The binder covered a surface of a LytTr DNA-binding domain-containing protein from unclassified Butyrivibrio where a strand edge and the loop following it lie beside a helix. Hydrophobic side chains lined the middle of this patch, with charged residues around its rim.

Target sequence: MDDRINIRFEYDPEHDKPQVIIRASEKNELVENIIKSIEQYALGNIMSKIVVQDRDKEILIEINDIIRIYTESRKLKVRTMAGVYEVRGALRDLEDRLDKRFFARISRAEIVNIKRISGFDLSITGTIHVSFEDGSETWVARRFVKDLQKRLSFMRRGGEYHE

Starting sequence of the 68-residue minibinder: QHIIRPSPAAFRMLRRRVRALEAQIREARGAGYPDSSPLVRELQLHLYKAQIGIFLNERIEARERARQ

The predicted pose of the binder on its target:
């Protein structure tokens, strides 16, 4: 049971779609995160597959197979165990369609799949070094460390999203 | 390099680090430093890093258990 919120269902057969009302003394970070989560579920915004380019053809890959999404040489790349693919679009737009429980922005140019991290190094001041199952490595930018911690803290307290 | 792998020792080390950093932040606040000061901001950054380390340690350990 989560003591931070109280959830109640009220039956209303006259409503075609549910209403969500958040009663709180202020619109703080907890409330804003709850709103974001509801919007992602209600709008069906989370994708399960993504179209990527493999050489001269487009293929469809599972989102959960993604290790890293990053900008390299002005192109957006997706890294998987099977290879590195190019993807169309902006990093920001992809971020909005990814499950925020598992995908985290770690710099202006990179999103990582937390489920694919295999190791880390905290010894370098101001940053976090991370390594992945495919042997690749990256760094959490100093300005993203706080946001990453808060995201991970939310996931841990939720409990129900651990997989 | 100081790559941390899941273990009870790694977990204890990170928890000790968190407690020490929390104490240093309390001491700085008691001495009158606001949270916006460079001193407290640097301590908070190190605290966030250690907390991320605990989470990653737990996550990697859970994934390795699931593969056995």
């Amino acid at each position: 049971m989560d003591d931070r919120i109280n959830i109640r269902f009220e039956y209303d057969p006259e409503h075609d779609k549910p209403q969500v009302i958040i009663r709180a003394s202020e619109k703080n970070e907890l409330v804003e995160n709850i709103i974001k989560s509801i919007e992602q579920y209600a709008l069906g915004n989370i994708m399960s597959k993504i179209v990527v380019q493999d050489r001269d053809k487009e293929i469809l890959i599972e989102i959960n197979d993604i290790i890293r999404i990053y900008t390299e040489s002005r192109k957006l790349k997706v890294r998987t165990m099977a290879g590195v693919y190019e993807v169309r679009g902006a990093l920001r737009d992809l971020e909005d369609r990814l499950d925020k429980r598992f995908f985290a922005r770690i710099s202006r140019a990179e999103i990582v799949n937390i489920k694919r991290i295999s190791g880390f190094d905290l010894s370098i001041t101001g940053t976090i070094h991370v390594s992945f199952e495919d042997g690749s490595e990256t760094w959490v930018a100093r300005r993203f460390v706080k946001d990453l911690q808060k995201r991970l803290s939310f996931m841990r307290r939720g409990g129900e999203y651990h997989e | 390099q100081h790559i941390i792998r899941p273990s009870p020792a790694a977990f204890r080390m990170l928890r000790r680090r968190v407690r020490a950093l929390e104490a240093q932040i309390r001491e700085a606040r008691g001495a009158g430093y606001p949270d916006s000061s460079p001193l407290v901001r640097e301590l908070q950054l190190h605290l966030y890093k250690a907390q991320i380390g605990i989470f990653l340690n737990e996550r990697i350990e859970a994934r390795e258990r699931a593969r056995q």

All structures and effects on binding described here came from computational prediction, and none was measured. Residues numbered above 100 belong to the target, and all others to the binder.

At the start, the binder's second helix lay across the patch, with Ile52 against target Ile128, Val145, Leu148, Gln149 and Leu152, while its N-terminal loop paired with the backbone of Phe120. Each variant was made from, and compared with, the best design up to that point, called the reference.

## Variant 1: Lys49Arg and Arg59Met

Lys49Arg with Arg59Met, both in the second helix, was computed to be strongly unfavorable. Lys49 had hydrogen-bonded to the target backbone at Leu122, Ile124 and Thr127, whereas Arg59 had only grazed Phe102 and Lys115. The variant could not be placed reliably on the target, so its contacts offered no explanation, and neither edit could be blamed alone.

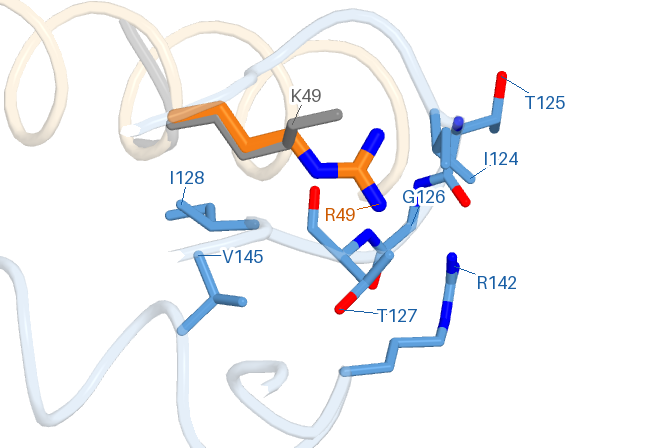
Lys49Arg laid onto the reference pose, with the old side chain in gray, the new in orange, and target residues including Ile124, Thr127 and Ile128 in blue. These views use one predicted model apiece and draw its polar contacts as dashes; the discussion ignores those that don't recur across predictions.

## Variant 2: Leu56Gly and Ile60Ala

The pair Leu56Gly and Ile60Ala was computed to be highly unfavorable. Both original side chains had rested on target Phe120, and Ile60 also on Ile117 and Ser118. No dependable binding mode emerged afterwards. Truncation probably removed hydrophobic cover from the strand, and glycine may also have loosened the second helix.

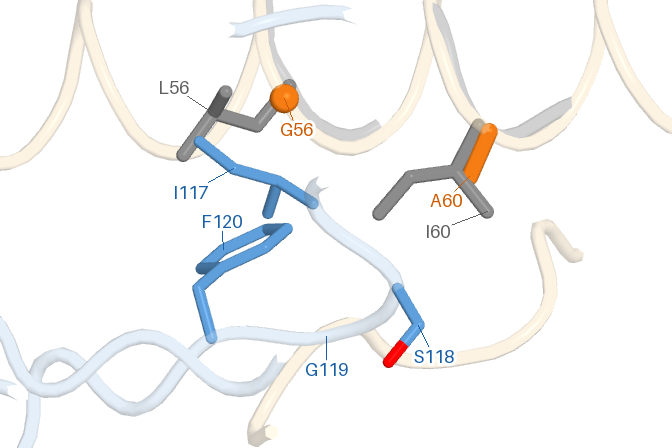
Leu56Gly and Ile60Ala laid onto the reference pose beside target Ile117, Ser118, Gly119 and Phe120.

## Variant 3: Gln1His

Gln1His was computed to be essentially neutral and was not kept. At the binder's N-terminus, glutamine and histidine alike made only glancing contact with target Asp121, which suggested that the exchange had little to act on.

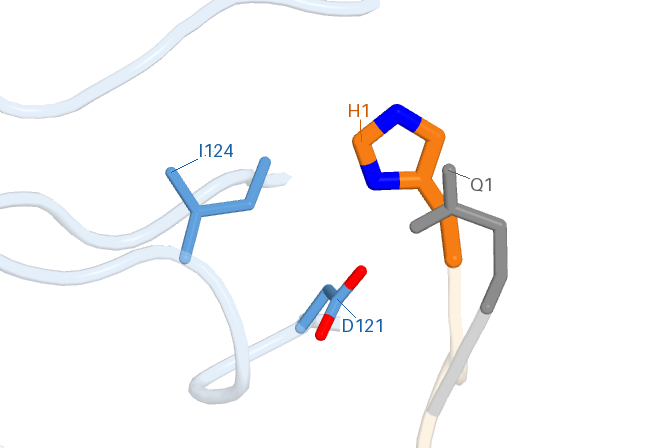
Gln1His near target Asp121 and Ile124.

## Variant 4: Lys49Arg and Phe55Ile

Combining Lys49Arg with Phe55Ile was computed to be favorable, and this variant became the reference. Arg49 preserved the lysine's hydrogen bonds to the target backbone and added packing against Gly126. Further along the helix, Phe55 had lain on Leu152, while Ile55 reached Ser153 and Arg156 as well. Either adjustment could have improved the fit, and their contributions were not separated.

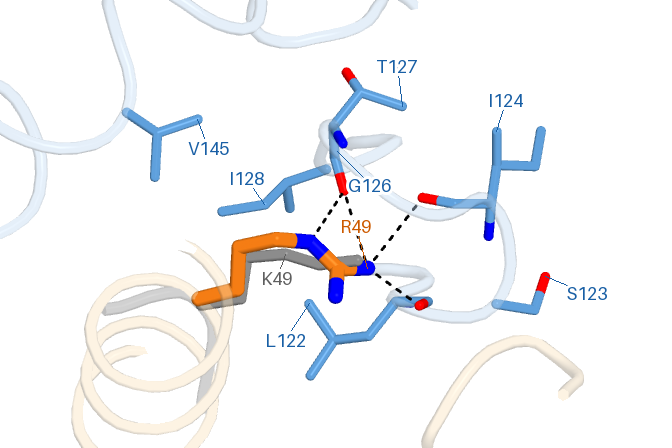
Lys49Arg among target Leu122, Ile124, Gly126, Thr127 and Ile128.

## Variant 5: His2Asn

The computed effect of His2Asn was negligible, and the reference stood. His2, in the N-terminal loop, had scarcely met target Asp121, and Asn2 formed a backbone hydrogen bond with it. Such a peripheral bond may have done little more than replace one to water.

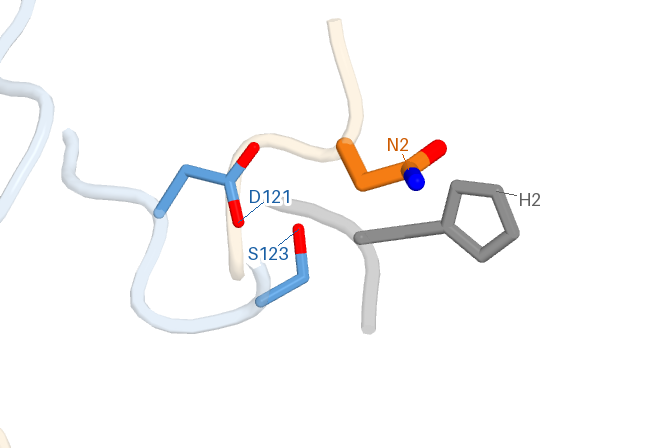
His2Asn beside target Asp121 and Ser123.

## Variant 6: Tyr48Asn and Arg59Asp

Together, Tyr48Asn and Arg59Asp were computed to be strongly unfavorable. Tyr48 had spanned Lys146 and Gln149 on the target helix, but the shorter asparagine reached only Gln149. Asp59 largely gave up the arginine's contact with Ile114. Nearby, binder Arg63 exchanged its salt bridge to Glu133 for contacts with Lys115 and the Ile114 backbone. The penalty could have arisen at either site.

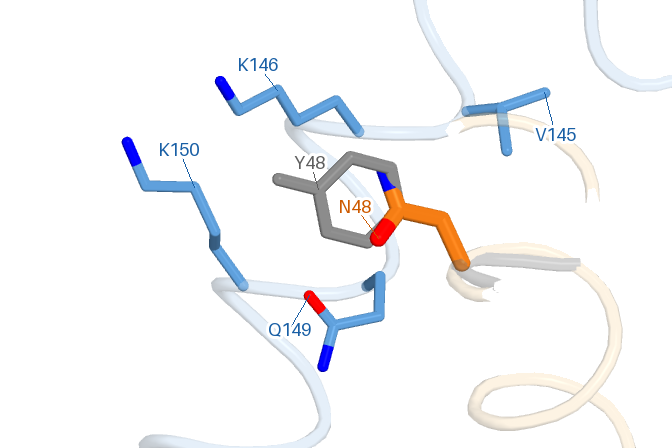
Tyr48Asn facing target Val145, Lys146, Gln149 and Lys150.

## Variant 7: Leu14Glu

In the first helix, Leu14Glu was computed to be very unfavorable. Leu14 had only brushed target Phe120 and Leu122, yet the variant had no well-defined placement. Lost contact alone seemed too small a cause. A carboxylate may have been costly beside these hydrophobic residues, or may have disturbed the binder's own fold.

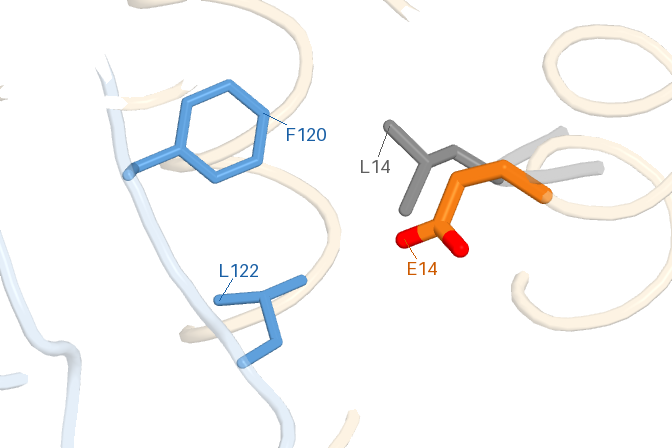
Leu14Glu superposed on the reference pose near target Phe120 and Leu122.

## Variant 8: Ile3Trp and His46Gln

Ile3Trp with His46Gln was computed to be favorable, and both edits were carried forward. Ile3 had made marginal contact with target Phe120 and Asp121. The tryptophan spread across the strands, covering those residues along with Gly119, His129, Val130, Ser131 and Glu137. Position 46, in the second helix, stayed at the fringe near Thr125. The broad indole ring was thus the likelier source of the gain, although it was not tested alone.

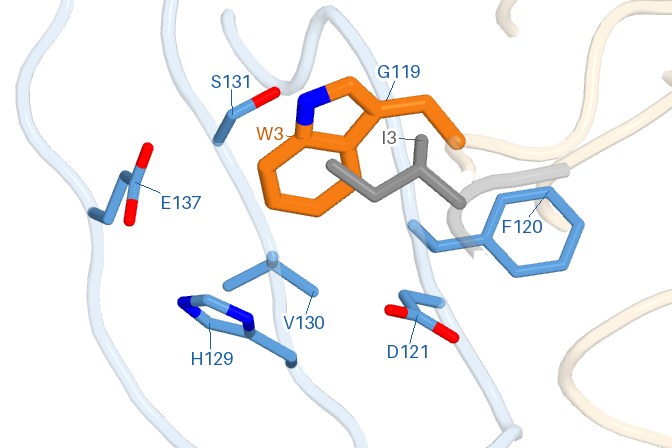
Ile3Trp with target Gly119, Phe120, Asp121, His129, Val130, Ser131 and Glu137.

## Variant 9: Trp3Ala and Arg59Trp

The variant carrying Trp3Ala and Arg59Trp was computed to be unfavorable. Of the indole's wide footprint, alanine retained just a light touch on target Phe120. At position 59, tryptophan traded the arginine's packing on Ile114 for Phe102 and Met155. These new contacts apparently did not make up for uncovering the strands.

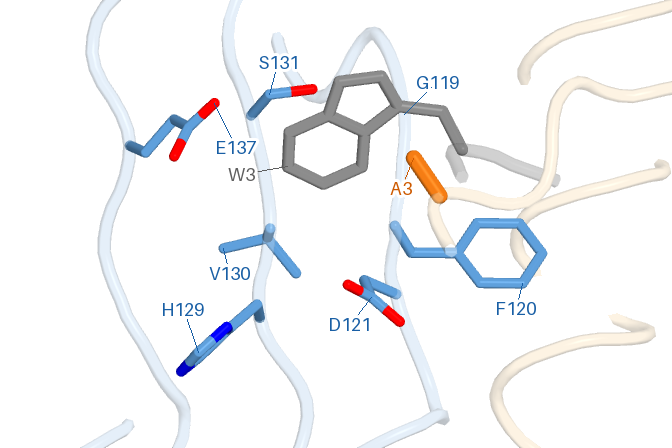
Trp3Ala with target residues including Phe120, His129 and Ser131.

## Variant 10: His2Asn

Now made next to Trp3, His2Asn was computed to make no appreciable difference. The histidine had skimmed target Phe120 and Asp121, whereas asparagine made a backbone hydrogen bond with Asp121 and leaned on Ser123. The extra contact brought no predicted benefit, and His2 stayed.

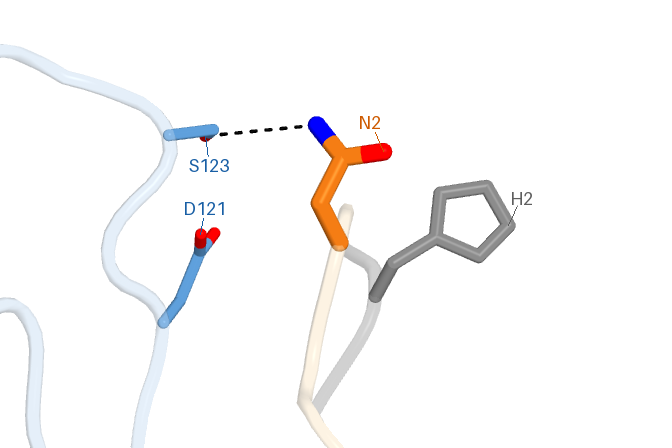
His2Asn with target Asp121 and Ser123.

## Variant 11: Leu45Tyr and Arg67His

Introducing Leu45Tyr and Arg67His was computed to be highly unfavorable. Tyr45 kept the leucine's packing on target Gly126, Arg142 and Val145 and added a hydrogen bond to the Gly126 backbone. At the helix's far end, His67 lost the salt bridge to Glu133. Binder Arg49 also lost its bond to Ile124, and Gln51 and Arg59 their packing on Gln149 and Ile114, respectively. The bulkier ring may have nudged the helix, but the missing salt bridge was also a plausible cause.

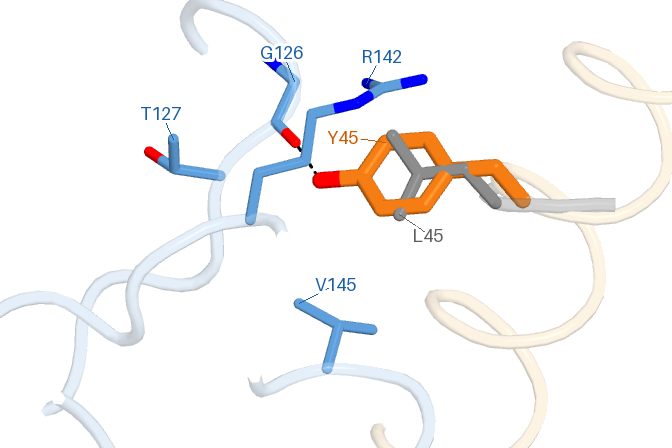
Leu45Tyr among target Gly126, Thr127, Arg142 and Val145.

## Variant 12: Tyr48Leu

On its own, Tyr48Leu was computed to be strongly unfavorable. The tyrosine's packing on target Lys146 and Gln149 disappeared, and leucine instead lay loosely near Ile128 and Leu152, implying a different seating of the binder. That polar stretch of the target helix seemed to suit a longer side chain with a polar tip.

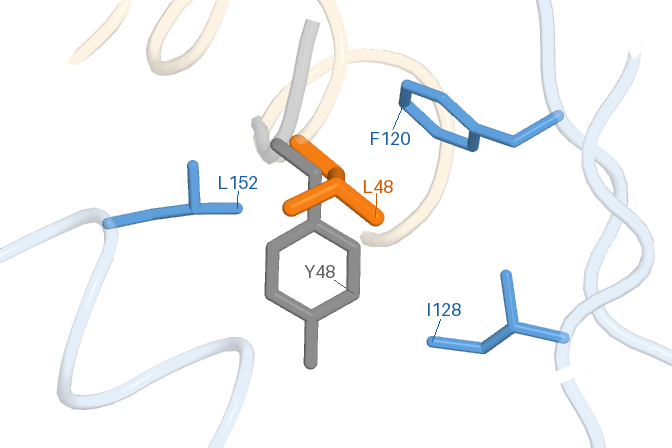
Tyr48Leu, with the old binder laid onto the new pose, near target Phe120, Ile128 and Leu152.

## Variant 13: Arg49Thr and Arg63Asp

Arg49Thr paired with Arg63Asp was computed to be unfavorable. Threonine bonded to the target backbone at Gly126 in place of Leu122, Ile124 and Thr127. Asp63 kept neither the arginine's bonds to the Lys115 and Ile117 backbone nor its salt bridge with Glu133, which would tend to repel an aspartate. The binder shifted, and Trp3 slid from Gly119, Phe120 and His129 toward Leu122, Ser123 and Thr127. The arginines had perhaps jointly held the helix in register.

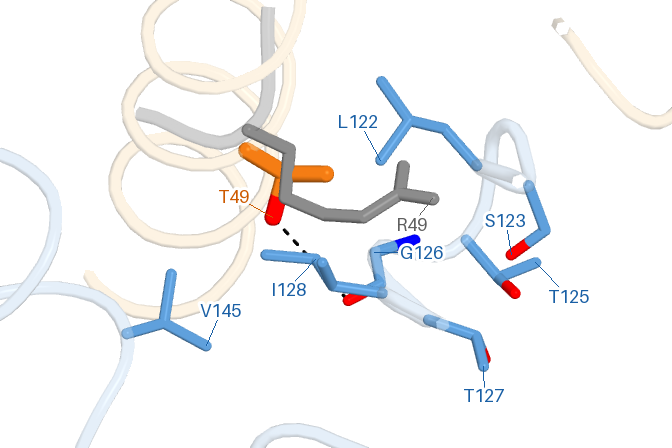
Arg49Thr beside target Leu122, Gly126, Thr127 and Ile128.

## Variant 14: Asn57Leu

The single edit Asn57Leu was computed to be favorable and gave the new reference. Both side chains lay against target Phe120, but leucine presumably offered the aromatic ring a better partner than a polar amide did. The binder's N-terminal loop also adjusted: Gln1 gained a hydrogen bond to Asp121 and Arg5 one to the Ser118 backbone, while Ile4 left Leu122.

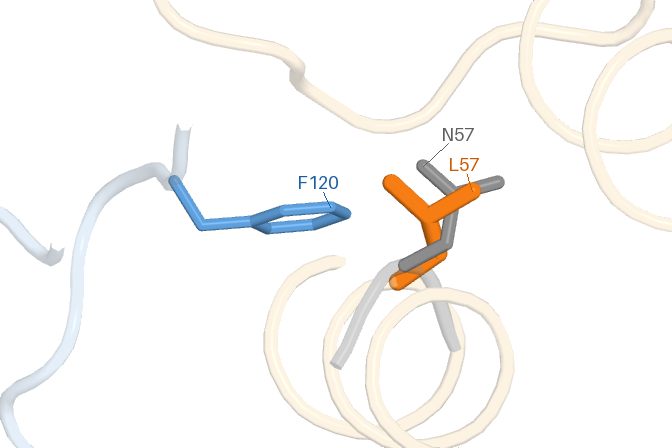
Asn57Leu against target Phe120.

## Variant 15: Arg49Lys and Leu57Lys

Arg49Lys and Leu57Lys were jointly computed to be very unfavorable. Lys49 reproduced the arginine's hydrogen bonds to the target backbone. Lys57 still touched Phe120, but the bonds made by binder Gln1 and Arg5 vanished, and Ile60 moved from Ile117 to Phe120. A charge beside the target's hydrophobic patch seemed the more probable liability, though a cost at position 49 could not be excluded.

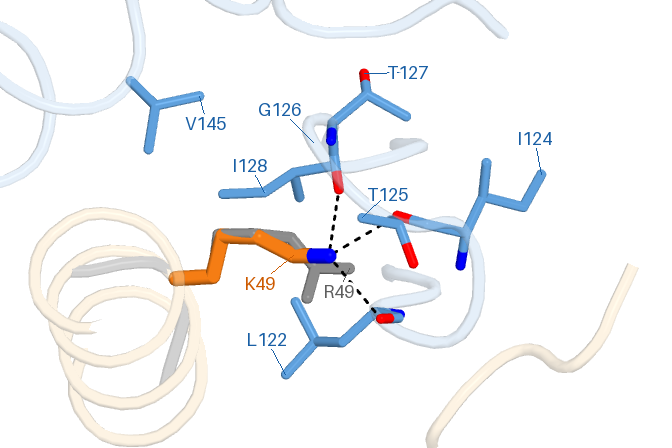
Arg49Lys among target Leu122, Ile124, Thr127 and Ile128.

## Variant 16: Tyr48Arg

Tyr48Arg was computed to be about neutral, so tyrosine was retained. Arginine likewise lay along target Lys146 and Gln149, and it hydrogen-bonded to the latter. Any gain may have been offset by its positive charge sitting near Lys146, and by the loss of the Gln1 bond to Asp121 and of Gln51 packing on Gln149.

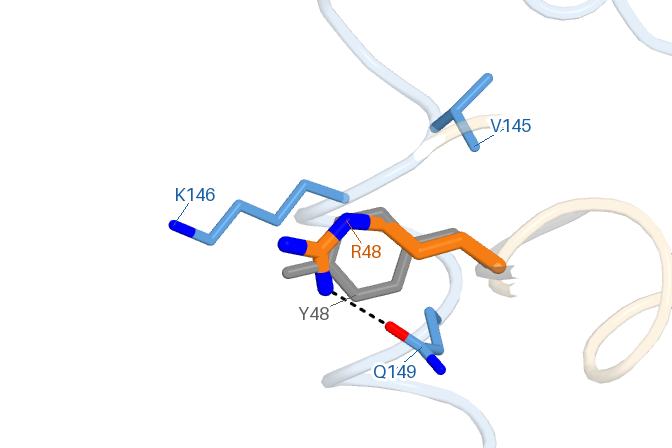
Tyr48Arg facing target Val145, Lys146 and Gln149.

## Variant 17: Arg49Ser and Ile55Leu

Little net change was computed for Arg49Ser with Ile55Leu, and neither was adopted. Serine replaced the arginine's hydrogen bonds with a bond to the target Gly126 backbone and stayed against Ile128. Leu55 met Leu152 and Arg156 as isoleucine had. Binder Arg63 lost its salt bridge, but new packing of Ile4 on Asp121, Arg17 on Leu122 and Leu56 on Leu152 may have compensated. A long cation at position 49 was evidently dispensable in this setting.

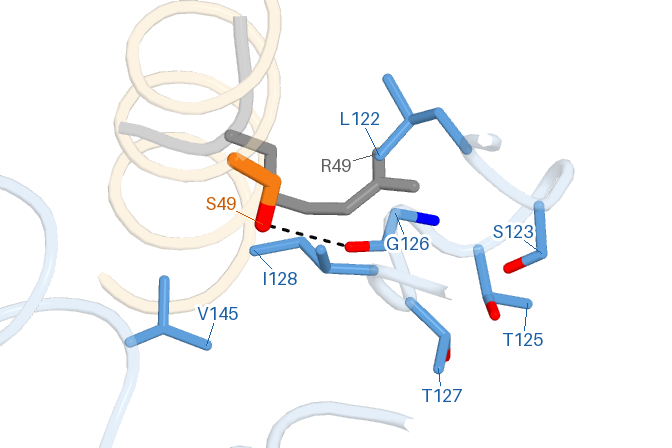
Arg49Ser near target Leu122, Gly126, Thr127 and Ile128.

## Variant 18: Tyr48Arg and Arg59Met

Tyr48Arg with Arg59Met was computed to be neither favorable nor unfavorable, leaving the reference in place. Arg48 again bonded to target Gln149 while lying close to the like charge of Lys146. Met59 kept the arginine's contact with Ile114 and added Met155, both suitable neighbors for a nonpolar chain. Since each edit of variant 1 had now been tolerated in another combination, that earlier penalty remained unexplained.

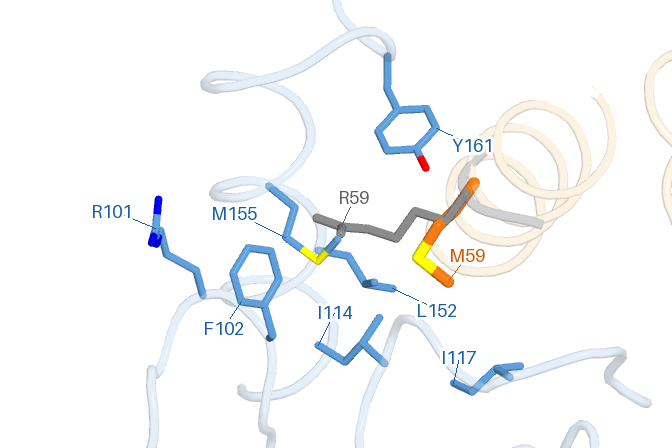
Arg59Met among target residues including Phe102, Ile114, Ile117 and Met155.

## Variant 19: Arg49Glu and Ile52Thr

The combination of Arg49Glu and Ile52Thr was computed to be strongly unfavorable. Glu49 formed a salt bridge with target Arg142 but, as an acceptor, could not replace the bonds that arginine had donated to the loop backbone. Thr52 kept contact with Ile128 and hydrogen-bonded to Gln149, while losing the isoleucine's packing on Val145, Leu148 and Leu152. A smaller, polar residue probably fitted this hydrophobic center poorly, although its effect was not isolated.

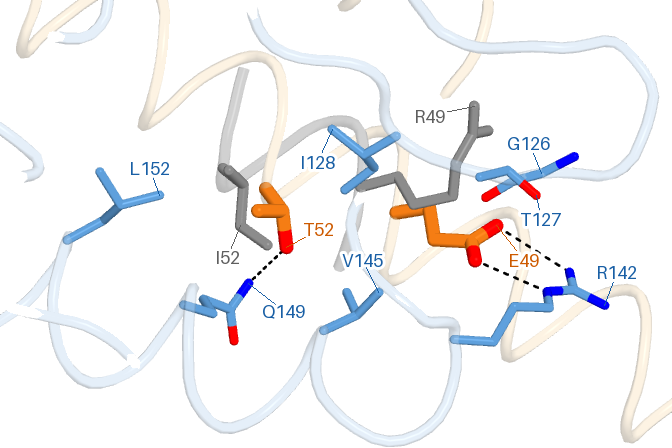
Arg49Glu and Ile52Thr with target Ile128, Arg142, Val145, Gln149 and Leu152.

## The resulting design and the target's preferences

The best design overall was variant 14, which carried Ile3Trp, His46Gln, Lys49Arg, Phe55Ile and Asn57Leu. It was computed to be far more favorable than the starting design, and its interface was predicted with confidence.

Final sequence: QHWIRPSPAAFRMLRRRVRALEAQIREARGAGYPDSSPLVRELQLQLYRAQIGIILLERIEARERARQ

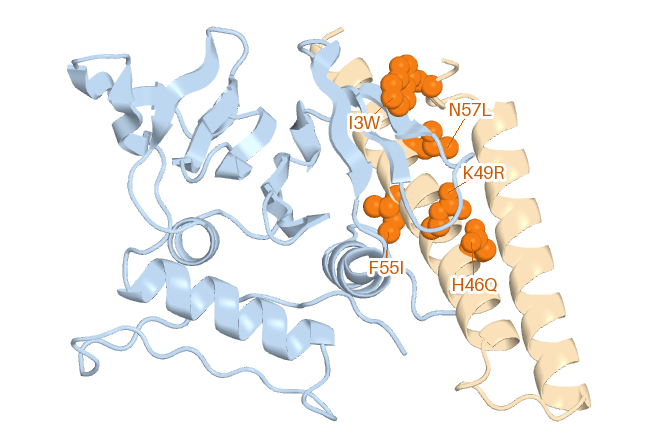
The whole final complex, with the target in pale blue, the binder in pale orange and the side chains that differ from the start as orange spheres.

The predictions favored a binder that laid hydrophobic side chains along the middle of the site: Ile52 between target Ile128 and the helix, isoleucine or leucine at position 55 against Leu152, Leu14, Leu56 and Leu57 around Phe120, and Ile60 on Ile117. In the N-terminal loop they favored a large aromatic residue at position 3 across the target's strands, next to the backbone pairing of Ile4 with Phe120.

Around this center, position 48 was best served by a long, polar-tipped residue, tyrosine or arginine, spanning target Lys146 and Gln149. Position 49 suited a hydrogen-bond donor for the target's loop, with arginine retained and serine tolerated alongside Ile55Leu. Arg63 and Arg67 tied the end of the helix to Glu133, though neither was edited alone.

The predictions argued against charge at positions 14 and 57, shorter residues at 48, and truncation or polarity in the hydrophobic center. They also disfavored variants with acidic residues at 49, 59 or 63 or tyrosine at 45. Apart from those at positions 14 and 48, these cautions rested on paired edits. An added peripheral hydrogen bond brought no computed gain by itself, and the clearest predicted preference was for nonpolar cover on and around target Phe120.